# A minibinder across the active-site cleft of dihydrofolate reductase

The binder covered the substrate cleft of a bacterial dihydrofolate reductase: a largely hydrophobic pocket with an aspartate inside, loops along its rim and arginines at one end.

Target sequence: MIGLVWAQASNGVIGRDGTLPWHLPEDLKHFRTLTAGTTVLMGRRTWESLPPRFRPLPGRRNLVLSRSQQEGVETFPDLRQALAVASGDVWVIGGAAVYQAALPFADRIVVTEIREAFEGDTRAPELRRPPDSVGDWQESSTGLHYRFLNWDGHSAEKAP

The starting design was a helical minibinder of 75 residues: MEEEEGFTLAEMLANRLFALVLMEALDNYLAGRDPSFVEEFLKSLSPEEKEEIKEFIRYYYPDSDDVKRLLELLN

Here is the predicted structure of the unmutated complex.
Amino acid sequence: MIGLVWAQASNGVIGRDGTLPWHLPEDLKHFRTLTAGTTVLMGRRTWESLPPRFRPLPGRRNLVLSRSQQEGVETFPDLRQALAVASGDVWVIGGAAVYQAALPFADRIVVTEIREAFEGDTRAPELRRPPDSVGDWQESSTGLHYRFLNWDGHSAEKAP
Amino acid sequence: MEEEEGFTLAEMLANRLFALVLMEALDNYLAGRDPSFVEEFLKSLSPEEKEEIKEFIRYYYPDSDDVKRLLELLN
Repeated sequence: MIGLVWAQASNGVIGRDGTLPWHLPEDLKHFRTLTAGTTVLMGRRTWESLPPRFRPLPGRRNLVLSRSQQEGVETFPDLRQALAVASGDVWVIGGAAVYQAALPFADRIVVTEIREAFEGDTRAPELRRPPDSVGDWQESSTGLHYRFLNWDGHSAEKAP
Repeated sequence: MEEEEGFTLAEMLANRLFALVLMEALDNYLAGRDPSFVEEFLKSLSPEEKEEIKEFIRYYYPDSDDVKRLLELLN
């Protein structure tokens, strides 16, 4: 199974290379649960956004897309090569270019939608159909409002 | 992390992946596993950074005896 997972503001902002303009503990816990024990796939900038001591992500097989070899991690020049060696569940965790490239392969897309709008320079990929499931709006301990959206079985990007 | 050397700890705590690794390490520490990562990281912090981590811990973790002991490492 190949899945994409991100959080976005109502205006489509997903942040900037690993930094988010919000704090949402419920999303972090959801993300941890979803990806635990799986393979995670990320771009070089996302990998490099972490201090060396904070990488690789523990309890997960880490795959990085980069044309140059990255020390201490499995590195692939493109998405197809990374997917060819992955087994079990794979979660694409960013950044924006990698989400866009992975859409044609997605079996599942999981999105945390934040009702509030934020300024940012990185946006979610455009999805062509509505989600298959829409959770109820919930209020975070931070005062933000969020809900979980899910696309399954049919890539939201696959156009006829 | 050369491109992120200008980020403060507060900004890094908003990094979803950084926060994930920190929470995994804190969970391990609270369960009695792999304490050295947490102890070494916390000892490297300035007083201001220690206050930022205390706020993160209080925000994400329940008030328990184990969490109180963890907060003592930041004093």

Every structure and outcome here reflects how a structure prediction model saw the interface, and none was measured in a laboratory. Each variant was made from the best design so far, the current lead, and compared with it.

## The rim of the cleft

Ala14Arg was predicted to be beneficial and became the current lead. Alanine, in the binder's first helix, had offered only a backbone hydrogen bond to target Leu20. Arginine kept it, added a bond to the same backbone and lay against target Leu20, Trp22 and His23, suggesting that its length and hydrogen-bond donors suited this loop.

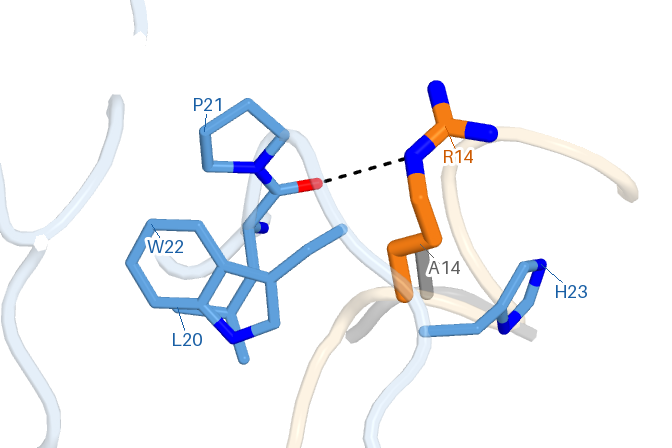
Ala14Arg, with the old side chain in gray, the new in orange, and target Leu20, Pro21, Trp22 and His23 in blue. Throughout, dashed lines are the polar contacts of just the one model drawn; a bond that most other predictions lack is treated as absent in the text.

Met1Ser+Met23Leu+Tyr59Glu+Tyr60Phe improved predicted binding and was carried forward. In the fourth helix, binder Glu59 gained a hydrogen bond to target His23, while Phe60 gave up tyrosine's bond to that histidine and rested on target Pro25, Leu28 and Lys29. Binder Leu23 stayed against target Leu28 and Arg32, and Ser1 made no lasting contact. No single mutation could be credited.

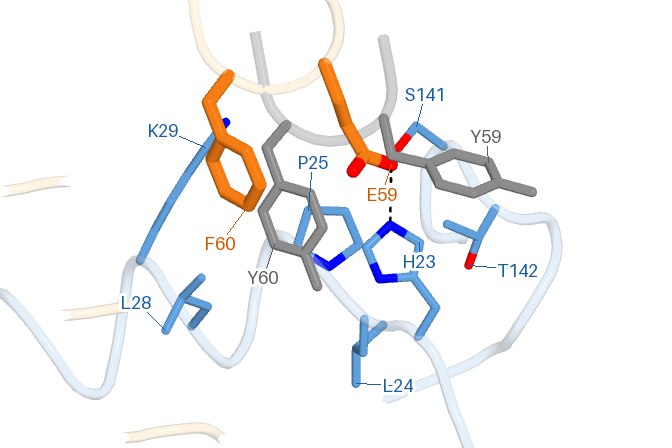
Tyr60Phe and Tyr59Glu beside target His23, Pro25, Leu28 and Lys29.

## The second helix and the pocket

Val21Tyr+Glu24Asp+Glu59Ala+Phe60Val scored far below the current lead. Binder Tyr21 lost valine's contact with target Leu57, Ala59 could not bond to target His23, and Val60 gave up the ring's packing. Binder Asp24 kept its salt bridges, so the other losses seemed likelier causes.

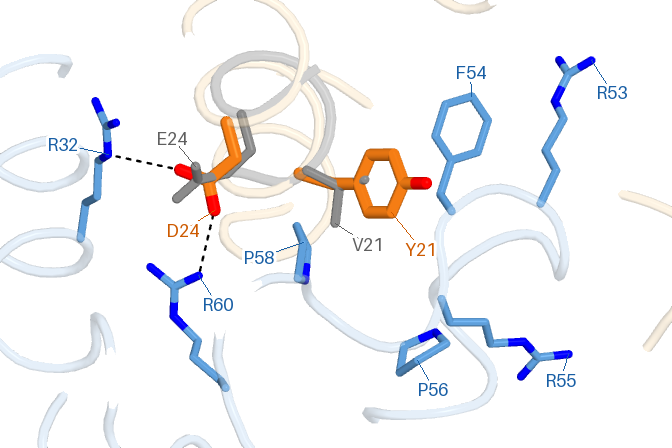
Val21Tyr and Glu24Asp near target Arg32, Phe54, Pro58 and Arg60.

Met12Gln+Arg16Tyr+Leu17Glu+Phe41Leu was predicted to be strongly deleterious, and the binder could not be placed reliably. In the current lead, binder Arg16 paired with target Asp27, and binder Leu17 sat among target Phe31, Leu50, Leu57 and Ile93. Removing that ion pair while putting a carboxylate into a hydrophobic site was plausibly costly.

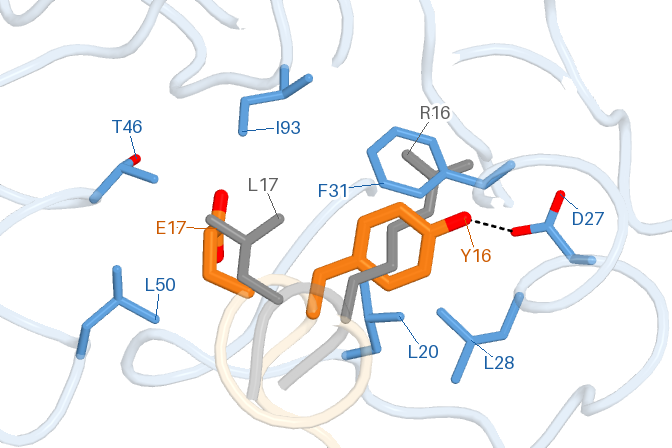
Arg16Tyr and Leu17Glu with target Asp27, Phe31, Leu50 and Ile93.

Arg14Gln+Asn15Tyr+Leu20Tyr+Leu23His greatly reduced predicted binding. Binder position 14 lost its bonds to target Leu20, and position 15 its bond to target Ser49. Binder Tyr20 met target Asp27 and Leu28, whereas leucine had touched Phe31, Arg32 and Arg60. The binder had shifted, perhaps to accommodate the larger rings.

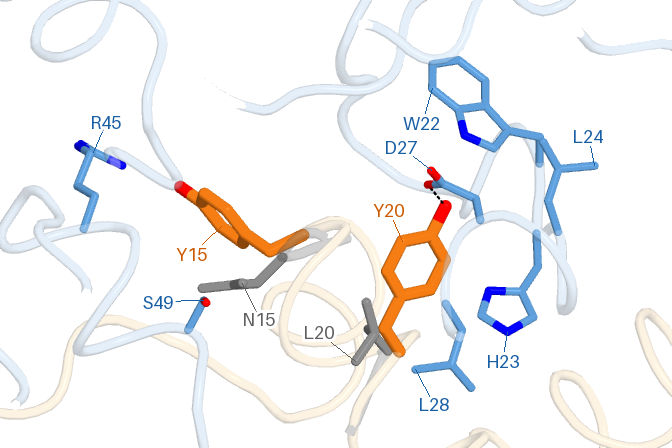
Leu20Tyr and Asn15Tyr near target Asp27, Leu28 and Ser49, with the old binder laid onto the new pose.

The Arg16Phe+Glu24Asp variant was predicted to bind far more weakly. Phenylalanine found hydrophobic partners in target Leu20, Leu28 and Phe31, but met target Asp27 with no charge to offer. Since binder Asp24 retained its salt bridges, the missing ion pair at position 16 was the more probable explanation.

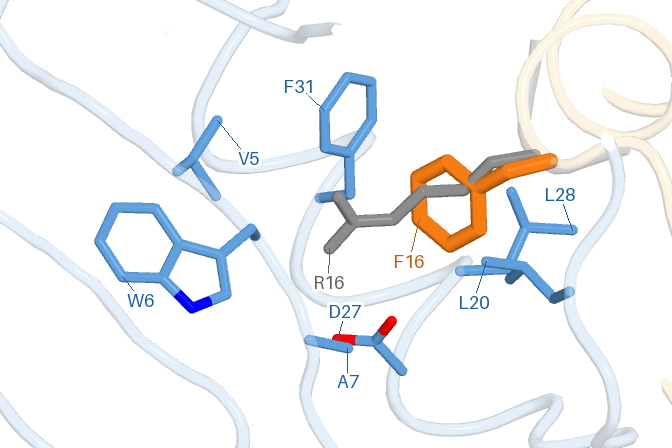
Arg16Phe among target Trp6, Leu20, Asp27, Leu28 and Phe31.

With Leu17Thr+Phe37Thr, predicted binding was sharply reduced. Binder Thr17 still reached target Leu50 and Leu57, but no longer Phe31 or Ile93. In the third helix, binder Thr37 lost the ring's contacts with target Arg53 and Phe54. Both small, polar replacements probably left hydrophobic surface poorly covered.

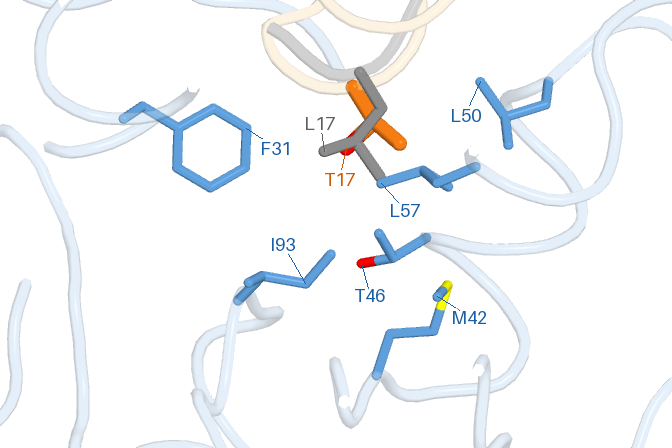
Leu17Thr with target Phe31, Leu50, Leu57 and Ile93.

Glu11His+Leu20Ile scored below the current lead. Binder His11 engaged target Asp17 and Thr19, where glutamate had only grazed the threonine, while binder Ile20 exchanged target Arg60 for Leu28. Isoleucine's branching near the backbone may have fitted less well, though the contacts gave no clear reason.

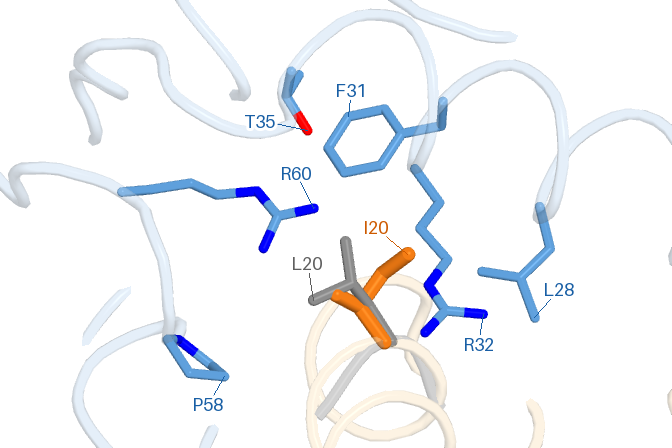
Leu20Ile beside target Leu28, Phe31, Arg32 and Arg60.

Arg16Lys+Phe18Met+Glu24Asp+Asp27Gly was predicted to be deleterious. Lysine preserved the ion pair with target Asp27 but lost target Trp6, and methionine kept phenylalanine's partners. Binder positions 24 and 27, however, lost all their salt bridges to the target's Arg32 and Arg60 patch, a plausible cost alongside placing glycine in a helix.

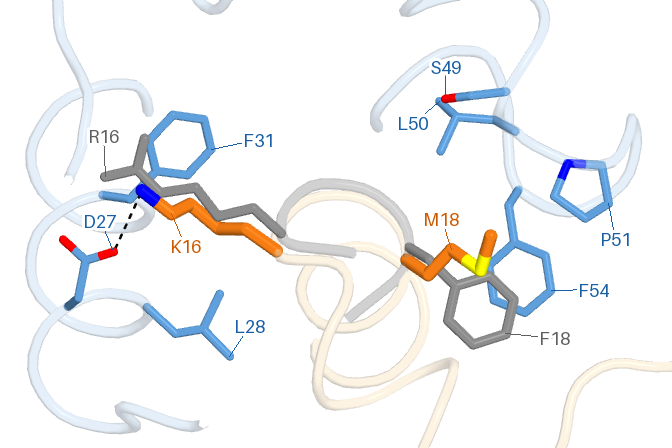
Arg16Lys and Phe18Met with target Asp27, Phe31, Pro51 and Phe54.

Ala19Gln alone reduced predicted binding. Both side chains touched target Leu28, but with glutamine, binder Arg16 lost target Trp6 and binder Phe18 lost target Pro51. Although other contacts formed, the extra bulk may have nudged the helix out of its seat.

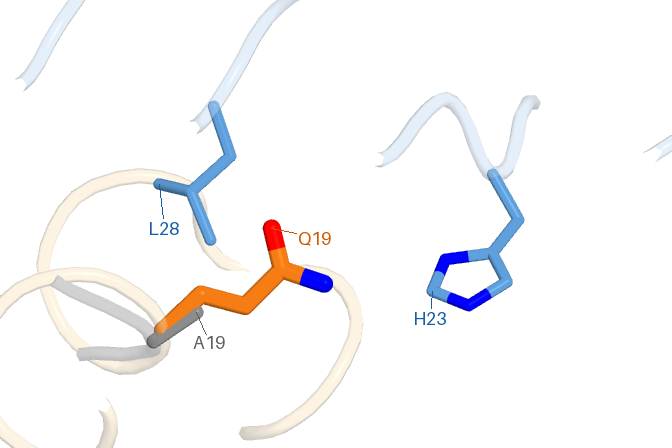
Ala19Gln near target His23 and Leu28.

## The target's Pro51 and Phe54 loop

Phe37Gln was predicted to bind more weakly. The binder's ring had lain against target Arg53 and Phe54, whereas glutamine found no persistent partner. As a single mutation, it gave direct support to the idea that this ring contributed.

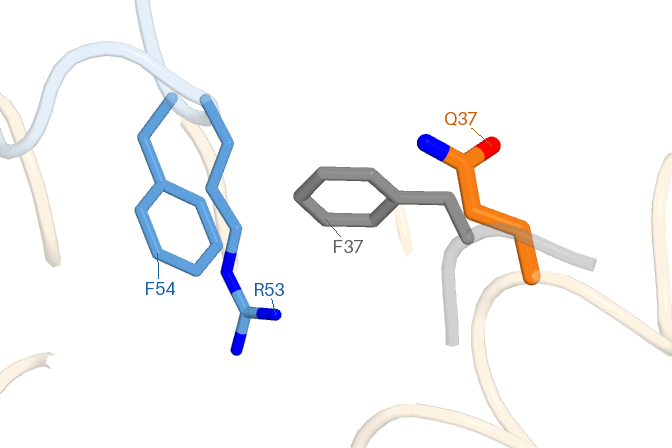
Phe37Gln beside target Arg53 and Phe54.

Phe18Leu+Leu20His scored far below the current lead. Binder Leu18 still touched target Pro51 and Phe54, and binder His20 added a hydrogen bond to target Arg60. Those contacts did not explain the drop, although binder Arg14 and Asn15 each lost hydrogen bonding elsewhere.

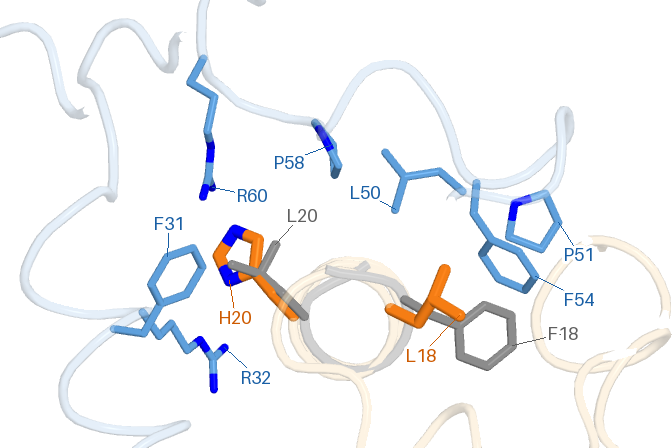
Leu20His and Phe18Leu with target Phe31, Pro51, Phe54 and Arg60.

For Phe18Tyr+Ala19His+Glu40Met+Glu59Ser, predicted binding was greatly reduced. Binder Tyr18 lost target Pro51, Ser59 lost the bond to target His23, and position 40 stayed out of contact. Histidine put more bulk against target Leu28, possibly repeating the difficulty of Ala19Gln.

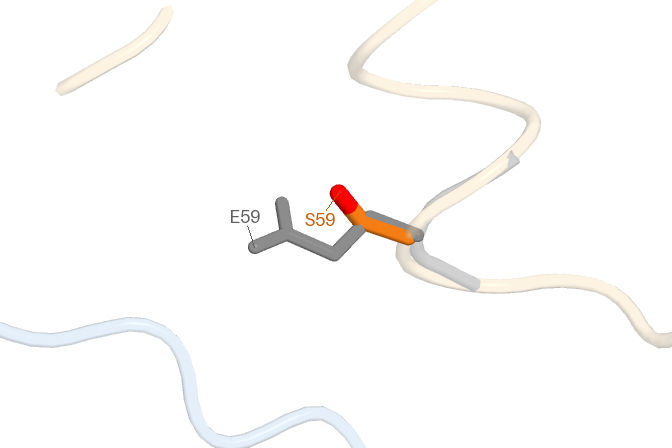
Glu59Ser, with the old binder laid onto the new pose and no target residue close enough to draw.

Met12Val+Arg14Ser+Asp27Ile+Phe37Tyr was predicted to be severely deleterious and yielded no dependable binding geometry. The replaced residues had engaged target Pro51, Leu20, Arg32 and Phe54, respectively, so several separate supports may have weakened at once.

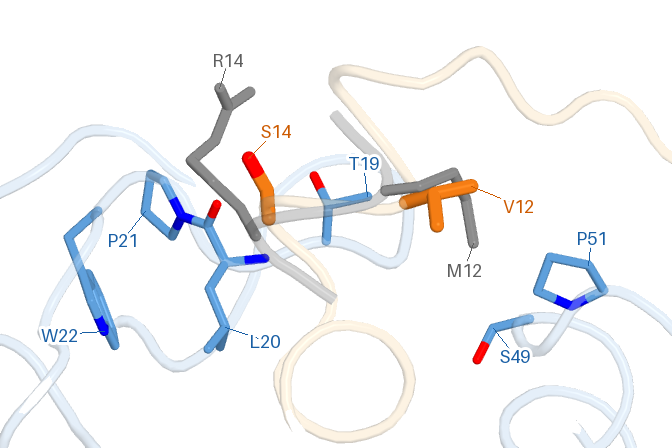
Arg14Ser and Met12Val with target Leu20, Trp22 and Pro51.

## The binder's N-terminal loop and the periphery

Glu4Tyr+Phe7Lys was predicted to bind more tightly and became the current lead. Binder Glu4 had lacked a stable partner, and Phe7 had only brushed target Thr19. Now tyrosine lay on target Pro51, while lysine ran along target Asp17 and Thr19, hydrogen bonding to the aspartate's backbone. Aromatic rings suit proline, and lysine suits an acidic neighbor, so either or both could have helped.

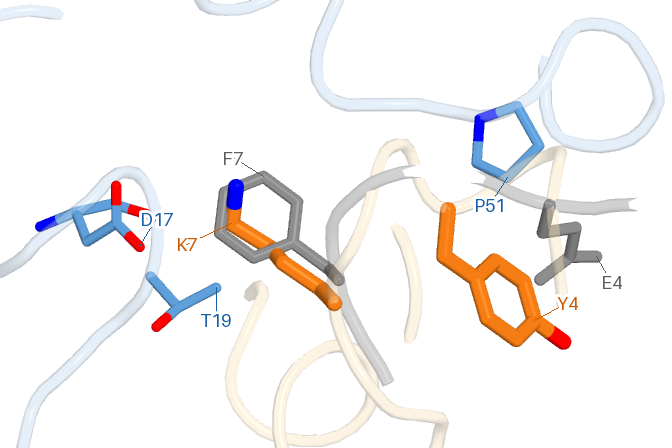
Phe7Lys and Glu4Tyr with target Asp17, Thr19 and Pro51.

Ala25Ser+Ser46Gly was predicted to be roughly neutral and was not retained. Neither binder position engaged the target consistently before or after mutation, which fitted the result.

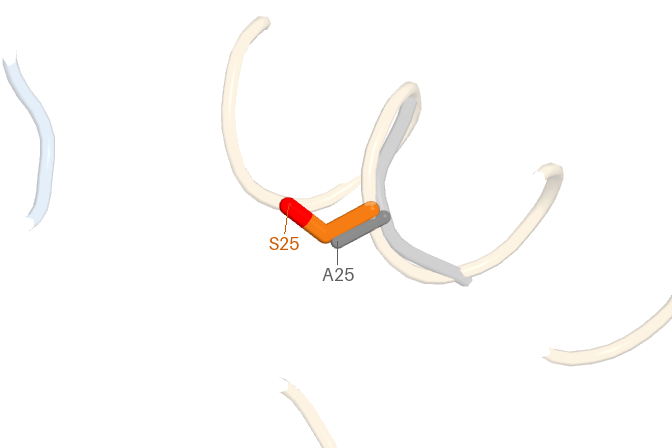
Ala25Ser, with no target residue near enough to be shown.

Glu3Lys+Glu11Leu+Leu20Thr+Phe37Arg scored below the current lead. Reversing the charge of binder Glu3 removed a salt bridge to target Arg53, and binder Thr20 lost target Phe31 and Arg60. Binder Arg37 left target Phe54 and merely skimmed Arg53, where like charges may have repelled. Binder position 11 remained marginal.

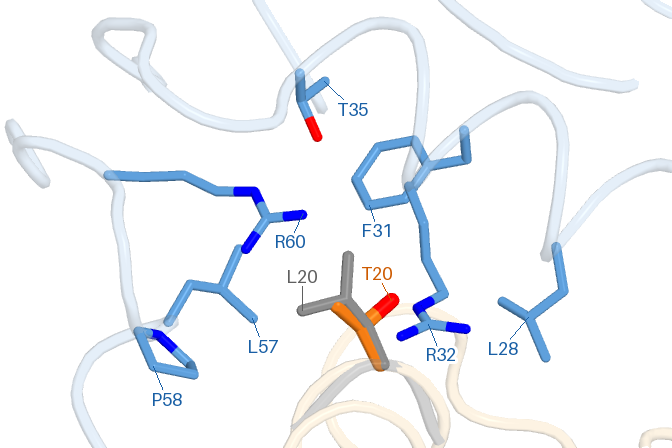
Leu20Thr among target Phe31, Arg32, Leu57 and Arg60.

Lys7Tyr+Arg14Ala+Phe41Leu+Phe60Tyr reduced predicted binding. Binder Tyr7 lost lysine's loop contacts, Ala14 retained only its backbone bond, and Leu41 no longer reached target Phe54. Binder Tyr60 packed as phenylalanine had. Undoing the favorable Ala14Arg probably accounted for part of the decline.

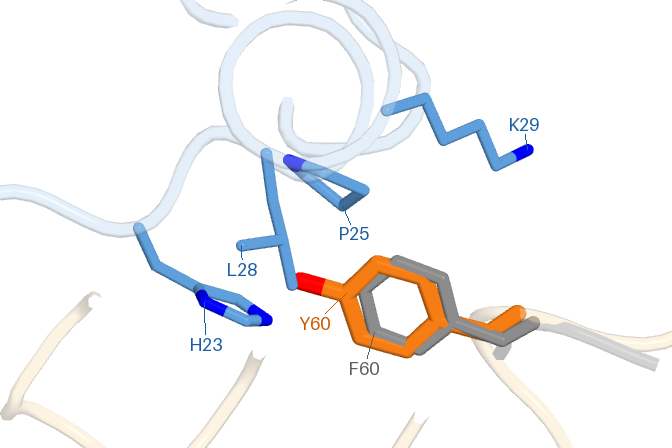
Phe60Tyr beside target His23, Pro25, Leu28 and Lys29.

## The whole interface

The best design carried Met1Ser+Glu4Tyr+Phe7Lys+Ala14Arg+Met23Leu+Tyr59Glu+Tyr60Phe. It scored far above the start, with a confidently predicted interface.

Final sequence: SEEYEGKTLAEMLRNRLFALVLLEALDNYLAGRDPSFVEEFLKSLSPEEKEEIKEFIREFYPDSDDVKRLLELLN

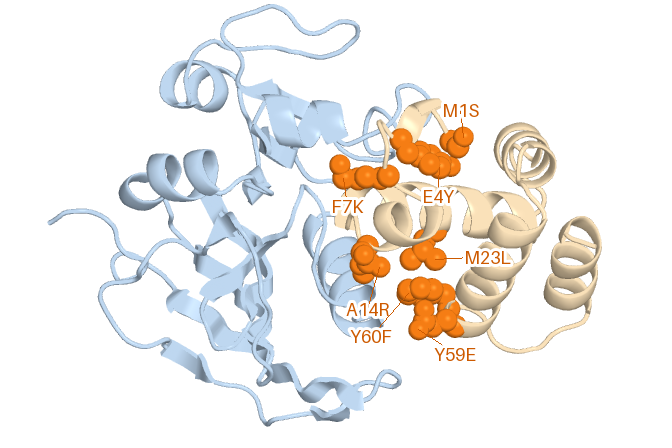
The final complex, with the target in pale blue, the binder in pale orange and side chains that differ from the start as orange spheres.

In the cleft, the predictions favored binder Arg16 paired with target Asp27, leucines at binder positions 17 and 20 against target Phe31, and a small Ala19 against target Leu28. Binder Phe18, Val21, Phe37 and Phe41 surrounded target Phe54, while binder Glu24 and Asp27 supplied acids for the target's arginines.

At the rim, they favored binder Arg14 bonding to the backbone of target Leu20. They also favored binder Tyr4 and Lys7 on target Pro51 and Asp17, and binder Glu59 and Phe60 along the stretch from target His23 to Lys29. Only binder positions 14, 19 and 37 were tested singly, so the other preferences were inferred from combinations.

The predictions argued against removing the binder's positive charge at 16 or the acidic pair's salt bridges, enlarging position 19, and putting polar side chains at the hydrophobic positions 17, 20 and 37.